# Mutational analysis of a minibinder against a metallo-beta-lactamase domain protein

The target was a metallo-beta-lactamase domain-containing protein from Spirochaetaceae.

Target sequence: MIERIITGDLDVNTYLYNYREGLVVIIDPGSDSDKIKEQIATKGFIPKAIILTHGHFDHIGAVKIIKDFFNIPVYIHTEDATFLGPKSIERHTQMFSNMGPQGAYYLDKYLTESDDPDFIIKDQDILKEFNLRVIHTPGHSPGSICLYAEENSILFTGDTLFKSGIGRTDFTGGDYKTLISSLDKLWTLPENTKIYPGHGATSTISLEIKSKHLY

Starting binder sequence: MLRLLRRAGVRPQPPKDPQDPQKIFDELKKRNAKKDGDDDDALSPEELEELYAMLFFSGYYWVIVR

Predicted complex (target, then binder):
């Protein structure tokens, strides 16, 4: 049902979500487009869309190559849309504006060219074809989302909630209190909901809510 | 990723009291400088660059493991 591909130097979890018999959504194609293509071919998957949990550079690095190769649309939340397309360099530069002198060097090393997104999504949107509901969870980035597959008890959490951690909020556009409010949306989900984060291992809502008091 | 992080002595941390990424990196550089070139756990310049990228630009907060 879900294939995880660890991509790029920042170890982004790229997910292939098999939402219906061999039809997949690609979530956060971070890098290593050849590795992603190989997994799709080996499994006999047919990709139908790219859906981004947020627009940070390490989650989007293979978007253009994958979009063009499979001829599929790209979805992102409206508040992160400018991380893609012609404003991507400017938006990422602003995001790292308070991160010291090395930001420009690392953006030059890692930021890849991308096109404007094909579809803008918002809180509570239901992506019926993919059996996903959009939960807007700002805090790590303004347009961070989780993708909830209620029927399968699956939650793609991007960089909002991790196993034993939560997303950082110190980039420009991040906000700690906003992230904590966003997490409250997730704590109300069924306890057996399995989380698939943007980095690291899987967990469950029931396991992670035990650490709620640390935040 | 996990292997590089473990070799460097770094792990994810809840953000209640996050450490400054620059202080973490400076400490890891100091520890790495004490390792001779024959030490299998020594980080190459390229591995140090990747570690910097993870500390400063990944979605996690990190702490140094003692």
């Amino acid at each position: 049902m879900i294939e995880r591909i660890i991509t790029g130097d920042l170890d982004v979890n790229t997910y292939l979500y098999n939402y219906r018999e061999g039809l997949v959504v690609i979530i956060d194609p971070g890098s290593d487009s050849d590795k992603i293509k190989e997994q799709i071919a080996t499994k006999g998957f047919i990709p139908k869309a790219i859906i981004l949990t947020h627009g940070h550079f390490d989650h989007i690095g293979a978007v253009k190559i994958i979009k063009d190769f499979f001829n599929i649309p790209v979805y992102i939340h409206t508040e992160d849309a400018t991380f893609l397309g012609p404003k991507s360099i400017e938006r990422h530069t602003q995001m790292f504006s308070n991160m010291g002198p090395q930001g420009a060097y690392y953006l030059d090393k890692y930021l890849t060219e991308s096109d404007d997104p094909d579809f803008i999504i918002k809180d509570q949107d239901i992506l019926k074809e993919f059996n996903l509901r959009v939960i807007h969870t700002p805090g790590h980035s303004p347009g961070s989302i989780c993708l909830y597959a209620e029927e399968n008890s699956i939650l793609f959490t991007g960089d909002t909630l991790f196993k034993s951690g939560i997303g950082r909020t110190d980039f420009t556009g991040g906000d700690y209190k906003t992230l904590i409010s966003s997490l409250d949306k997730l704590w109300t989900l069924p306890e057996n909901t399995k989380i698939y984060p943007g980095h690291g291992a899987t967990s469950t809502i029931s396991l992670e809510i035990k650490s709620k008091h640390l935040y | 990723m996990l292997r590089l992080l473990r070799r460097a002595g770094v792990r994810p941390q809840p953000p209640k009291d996050p450490q400054d990424p620059q202080k973490i990196f400076d400490e890891l550089k100091k520890r790495n400088a004490k390792k001779d070139g024959d030490d299998d756990d020594a980080l190459s310049p390229e591995e140090l660059e990747e570690l910097y990228a993870m500390l400063f630009f990944s979605g996690y907060y990190w702490v140094i493991v003692r």

All structures and outcomes described here were computational predictions, and none was measured in a laboratory.

(1) The first design introduced L2Y, P14N and Y60L into the starting binder, which had no reliable placement on the target and hence no assignable contacts. The model predicted a stronger interface, and this design became the reference, the best so far and the base for further mutations. Y2 lay against target H199 and G200, hydrogen-bonding to the G200 backbone; N14 hydrogen-bonded to target Y215; and L60 packed against target F162 and H199. Any of these could have helped settle the binder.

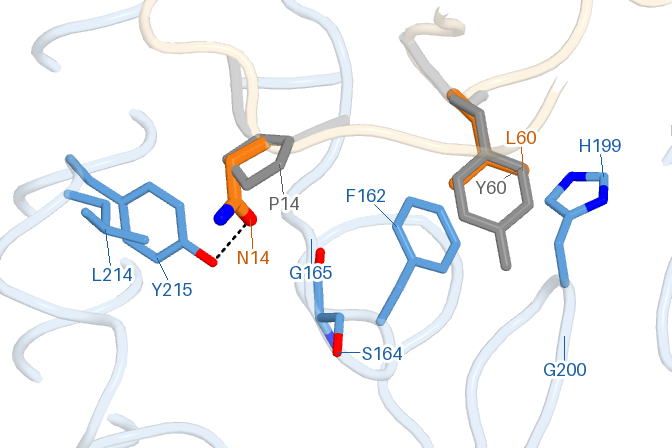
Y60L and P14N near target F162, H199 and Y215, with old side chains gray, new ones orange and target residues blue. Only one of the repeated predictions is pictured each time, with dashes for its possible hydrogen bonds; a bond that most other predictions lack is treated as absent in the text.

(2) N14P, F56I and G59P replaced the asparagine bonded to target Y215 and two residues whose backbones hydrogen-bonded to target R168. The prediction was worse, and the reference was kept. The binder could no longer be placed reliably. Proline at 59, rigid and lacking an amide hydrogen, may have disrupted the backbone pairing, although its effect was not isolated.

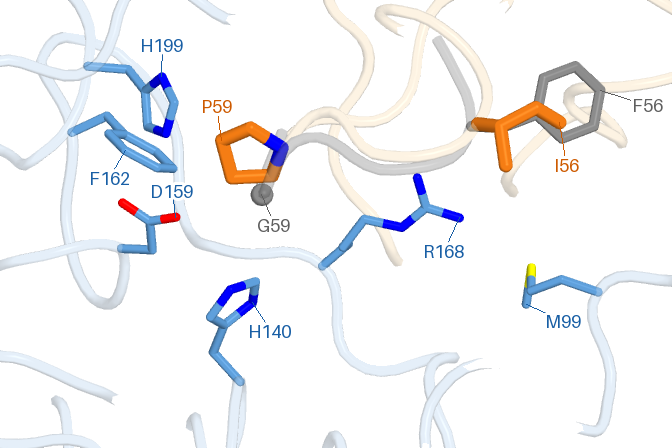
G59P and F56I with target M99, F162, R168 and H199.

(3) Y2W, A53V and M54I altered residues that touched target H199 and G200, Y106 and Y110, and L10 and D11, respectively. Applied to the reference, they were predicted to favor binding and were carried forward. W2 kept the packing without the hydrogen bond, V53 added target L10, and I54 retained only L10. Binder M1 gained target L10 and D11, while contacts from N14 to target Y215 and E49 to target Y105 were reduced or lost. Fuller nonpolar coverage of L10 may have outweighed the losses.

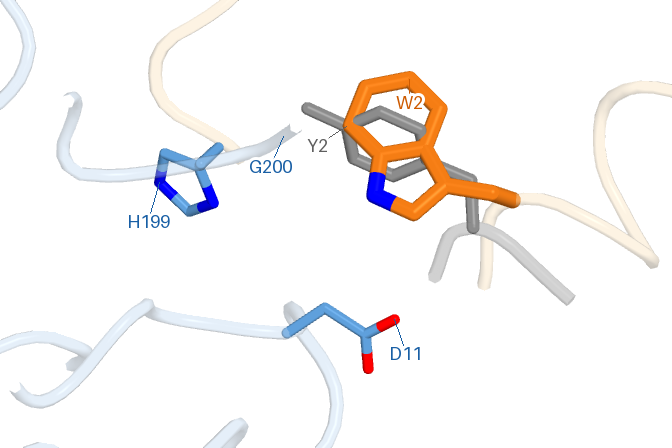
Y2W with target D11, H199 and G200.

(4) The next design combined F57L, S58D and L60F. Binder F57 had sat among target F57, F96, M99, G103 and Y106; S58 had contacted target L10 and R168; and L60 had touched target F162 and H199. The modelled interface was much weaker, and the mutations were dropped. No dependable bound arrangement remained. An underfilled aromatic pocket, a charge beside target L10 and crowding at position 60 were all possible causes.

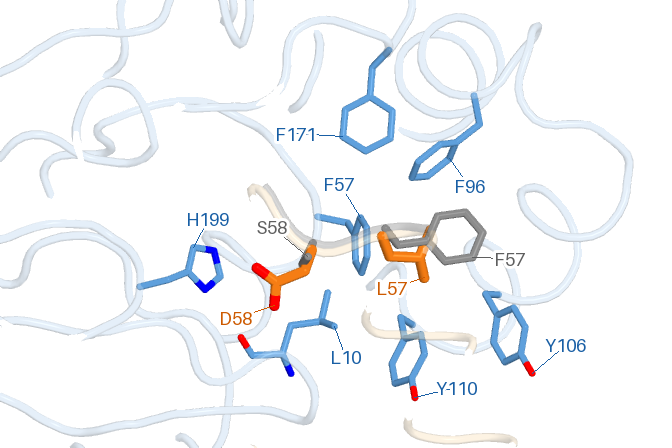
Binder F57L and S58D with target L10, F57, F96 and Y106.

(5) K16R changed a loop lysine that rested against target Y215. The prediction was about the same, so the reference stood. R16 kept that contact and hydrogen-bonded to the backbones of target H213, L214 and Y215, while binder Y61 lost a bond to target D170. The new bonds, at the end of the target chain, may merely have offset that loss.

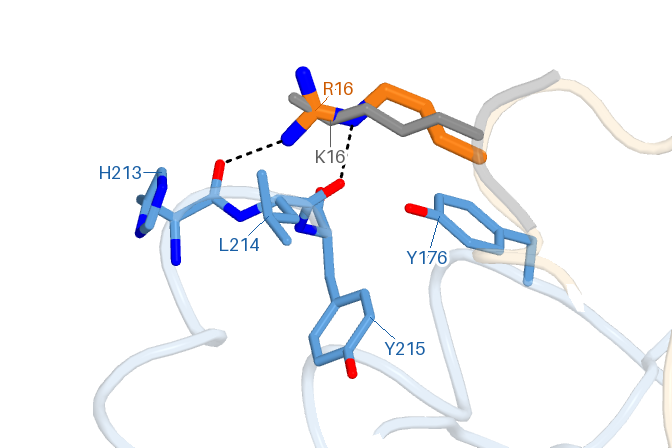
K16R with target Y176, H213, L214 and Y215.

(6) Y61D replaced a loop tyrosine that packed against target R168 and D170 and hydrogen-bonded to T169 and D170. The mutation was predicted to disfavor binding and was not retained. D61 formed a salt bridge with target R168 but lost the tyrosine's hydrogen bonds and lay close to target D170. Repulsion between the two carboxylates probably contributed to the decline.

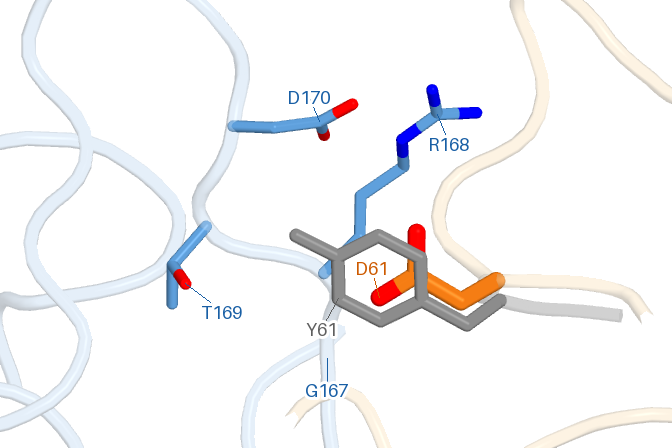
Y61D with target R168, T169 and D170.

(7) E50L changed a residue in the third helix that had no persistent target contact. The model indicated a stronger interface, and this design became the reference. L50 packed against target D9. Leucine probably helped by adding contact surface while removing a negative charge near that aspartate.

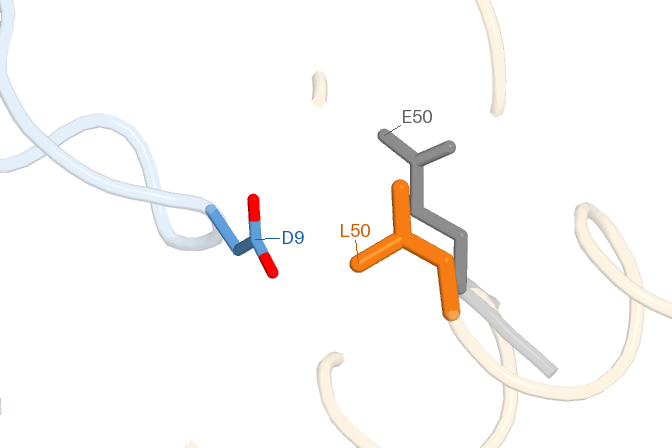
E50L with target D9.

(8) G37P, Y52L and Y61P were tested together. Loop residue G37 had no stable contact, Y52 touched target Q102 and Y106, and Y61 engaged target R168 to D170. The prediction showed little difference, and the reference was unchanged. P37 stayed out of contact, L52 kept both partners, and P61 retained only R168. Binder F56 gained target Q102 and took over target M99 from binder F57. The Y61 hydrogen bonds thus appeared dispensable here, or their loss was compensated.

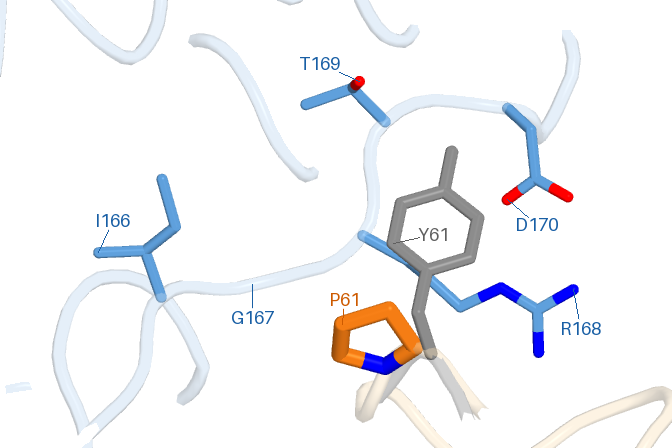
Y61P with target I166 through D170.

(9) Of the residues replaced by Q22D, F56L and I64P, only F56 had consistently contacted the target, through a backbone hydrogen bond to R168. The set was computed to favor binding and was adopted. L56 kept that bond and packed against target M99, while D22 and P64 made no lasting contacts. Binder S58, L60 and Y61 lost contacts with target L10, H199 and T169, respectively. Leucine may have fitted better beside M99, but indirect effects of the other mutations could not be excluded.

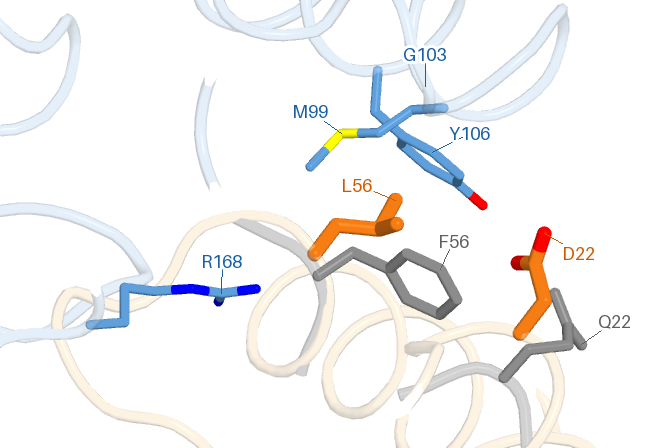
F56L and Q22D with target M99, G103, Y106 and R168.

(10) W2L, L56F and L60Y restored starting residues at positions that touched target G200, M99 and R168, and F162, respectively. The model predicted a much weaker interface, and the reference was kept. L2 only grazed target D11, and F56 only grazed target M99, R168 and F171, although Y60 packed against target F162 and H199 and added hydrogen bonds. Because earlier references had tolerated F56, the changes at 2 and 60 probably accounted for part of the large decline.

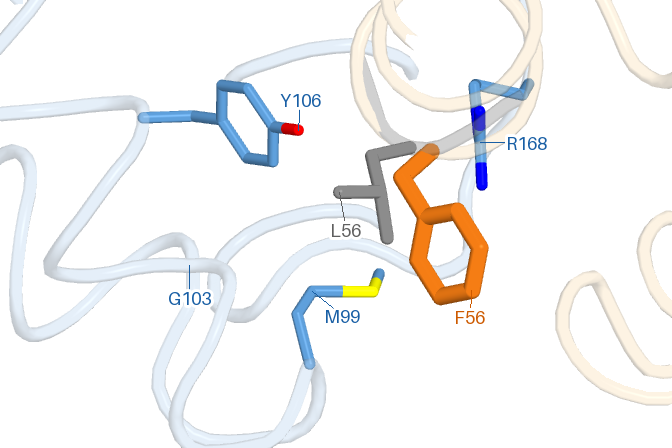
L56F with target M99, G103, Y106 and R168.

(11) R3E in the first helix and W62F in a strand changed residues without stable target contacts. The prediction was better, and both were carried forward. Neither new residue engaged the target. Binder N14 moved its hydrogen bond from the backbone of target L214 to that of I166 and packed against I166 and Y215, while binder P15 lost target I166 and Y176. These shifts did not clearly explain the gain.

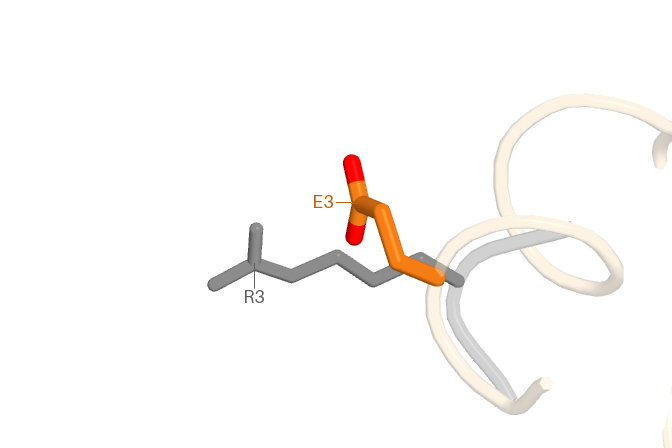
R3E, with no target residue near enough to be drawn.

(12) R31Q, Y52E and Y61P replaced a noncontacting arginine in the second helix, the tyrosine on target Q102 and Y106, and the tyrosine on target R168 to D170. Together they were predicted to disfavor binding and were discarded. Q31 stayed out of contact and E52 hydrogen-bonded to Q102 and Y106, but P61 only brushed target I166 and R168. Binder W2 lost its packing, and E49 lost its bond to target Y106. Since Y61P had been tolerated in design 8, any cost it carried probably depended on the surrounding sequence.

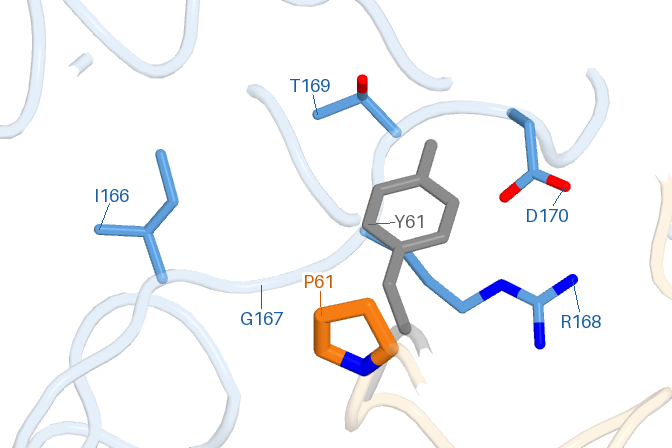
Y61P with target I166, R168, T169 and D170.

(13) L56W, F57W and S58Y enlarged consecutive binder residues. L56 had touched target M99, F57 had occupied the aromatic pocket, and the backbones of L56 and S58 had bonded to target R168. The modelled interface was far weaker, and the reference stood. The binder had no well-defined position, suggesting that this region could not accommodate so much added bulk.

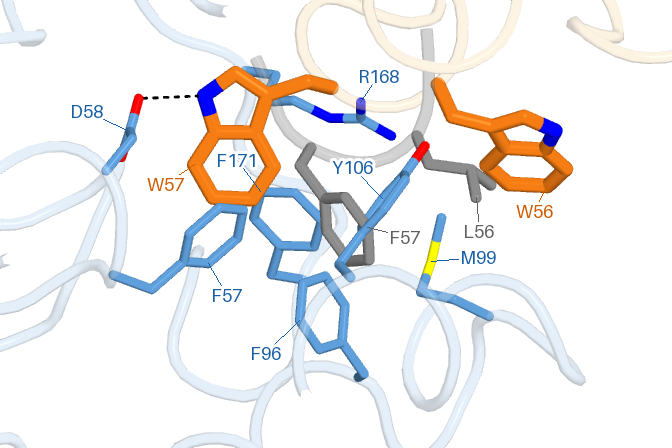
Binder F57W and L56W with target F57, F96, M99, Y106 and R168.

(14) This design carried N14Y, L55D and F57M. N14 had contacted target I166 and Y215, the L55 backbone had bonded to target R168, and binder F57 had filled the aromatic pocket. The prediction was far worse, and none was retained. Y14 made only glancing contacts, while D55 preserved the backbone bond. M57 still touched target F57, F96 and Y106 but exchanged M99 and G103 for L107. Loss of the ring, loss of the N14 hydrogen bond or the new charge in the helix could each have contributed.

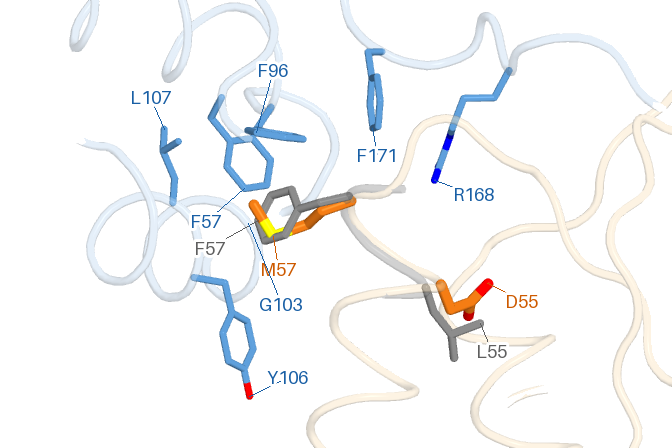
Binder F57M and L55D with target F57, F96, Y106, L107 and R168.

(15) D22Q, Y52E and R66N changed the tyrosine on target Q102 and Y106 and two residues without persistent contacts. Applied to the reference, they were predicted to be roughly neutral for binding and were not adopted. E52 hydrogen-bonded to both partners, Q22 grazed Q102, and N66 remained out of contact. Binder E49 traded its bond to target Y106 for one to Y105, and W2 and Y61 lost some contact, so gains and losses may have cancelled.

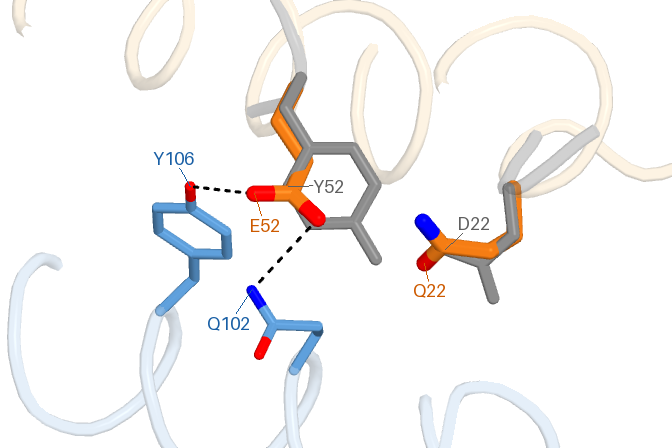
Y52E and D22Q with target Q102 and Y106.

Design 11 was the best overall, ranking far above the start with a confidently predicted interface. It carried L2W, R3E, P14N, Q22D, E50L, A53V, M54I, F56L, Y60L, W62F and I64P.

Final binder sequence: MWELLRRAGVRPQNPKDPQDPDKIFDELKKRNAKKDGDDDDALSPEELELLYVILLFSGLYFVPVR

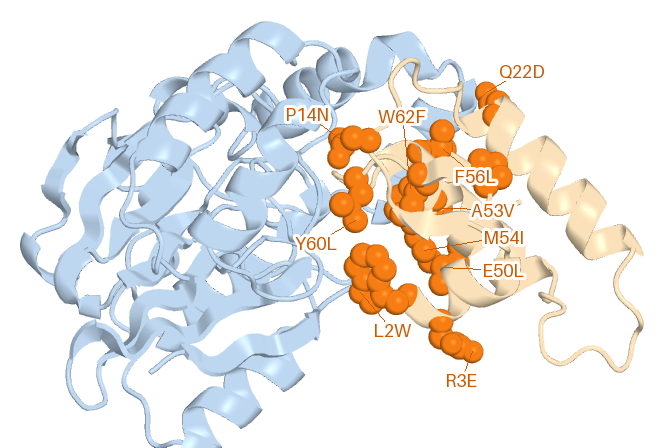
The final complex, with the target pale blue, the binder pale orange and side chains that differ from the start as orange spheres.

Overall, the predictions favored a largely nonpolar face on the binder's third helix: phenylalanine at 57 among target F57, F96, M99, G103 and Y106, with aliphatic residues at 56 against target M99, at 53 against Y106 and Y110, at 54 against L10 and at 50 against D9. The backbones of binder residues 55, 56, 58 and 59 held target R168, with small side chains at the last two. Flanking support came from an aromatic residue at 2 on target H199 and G200, asparagine at 14 on target I166 and Y215, leucine at 60 on target F162 and H199, and tyrosine at 61 on target R168 to D170. Position 52 appeared more permissive.

The predictions disfavored aspartate at 61, near target D170. They also disfavored designs that replaced binder F57, enlarged residues 56 to 58, or placed proline at 59 or an aromatic ring at 60. Of all these preferences, only those at 50 and 61 rested on single mutations; the others were inferred from combined changes and modelled contacts.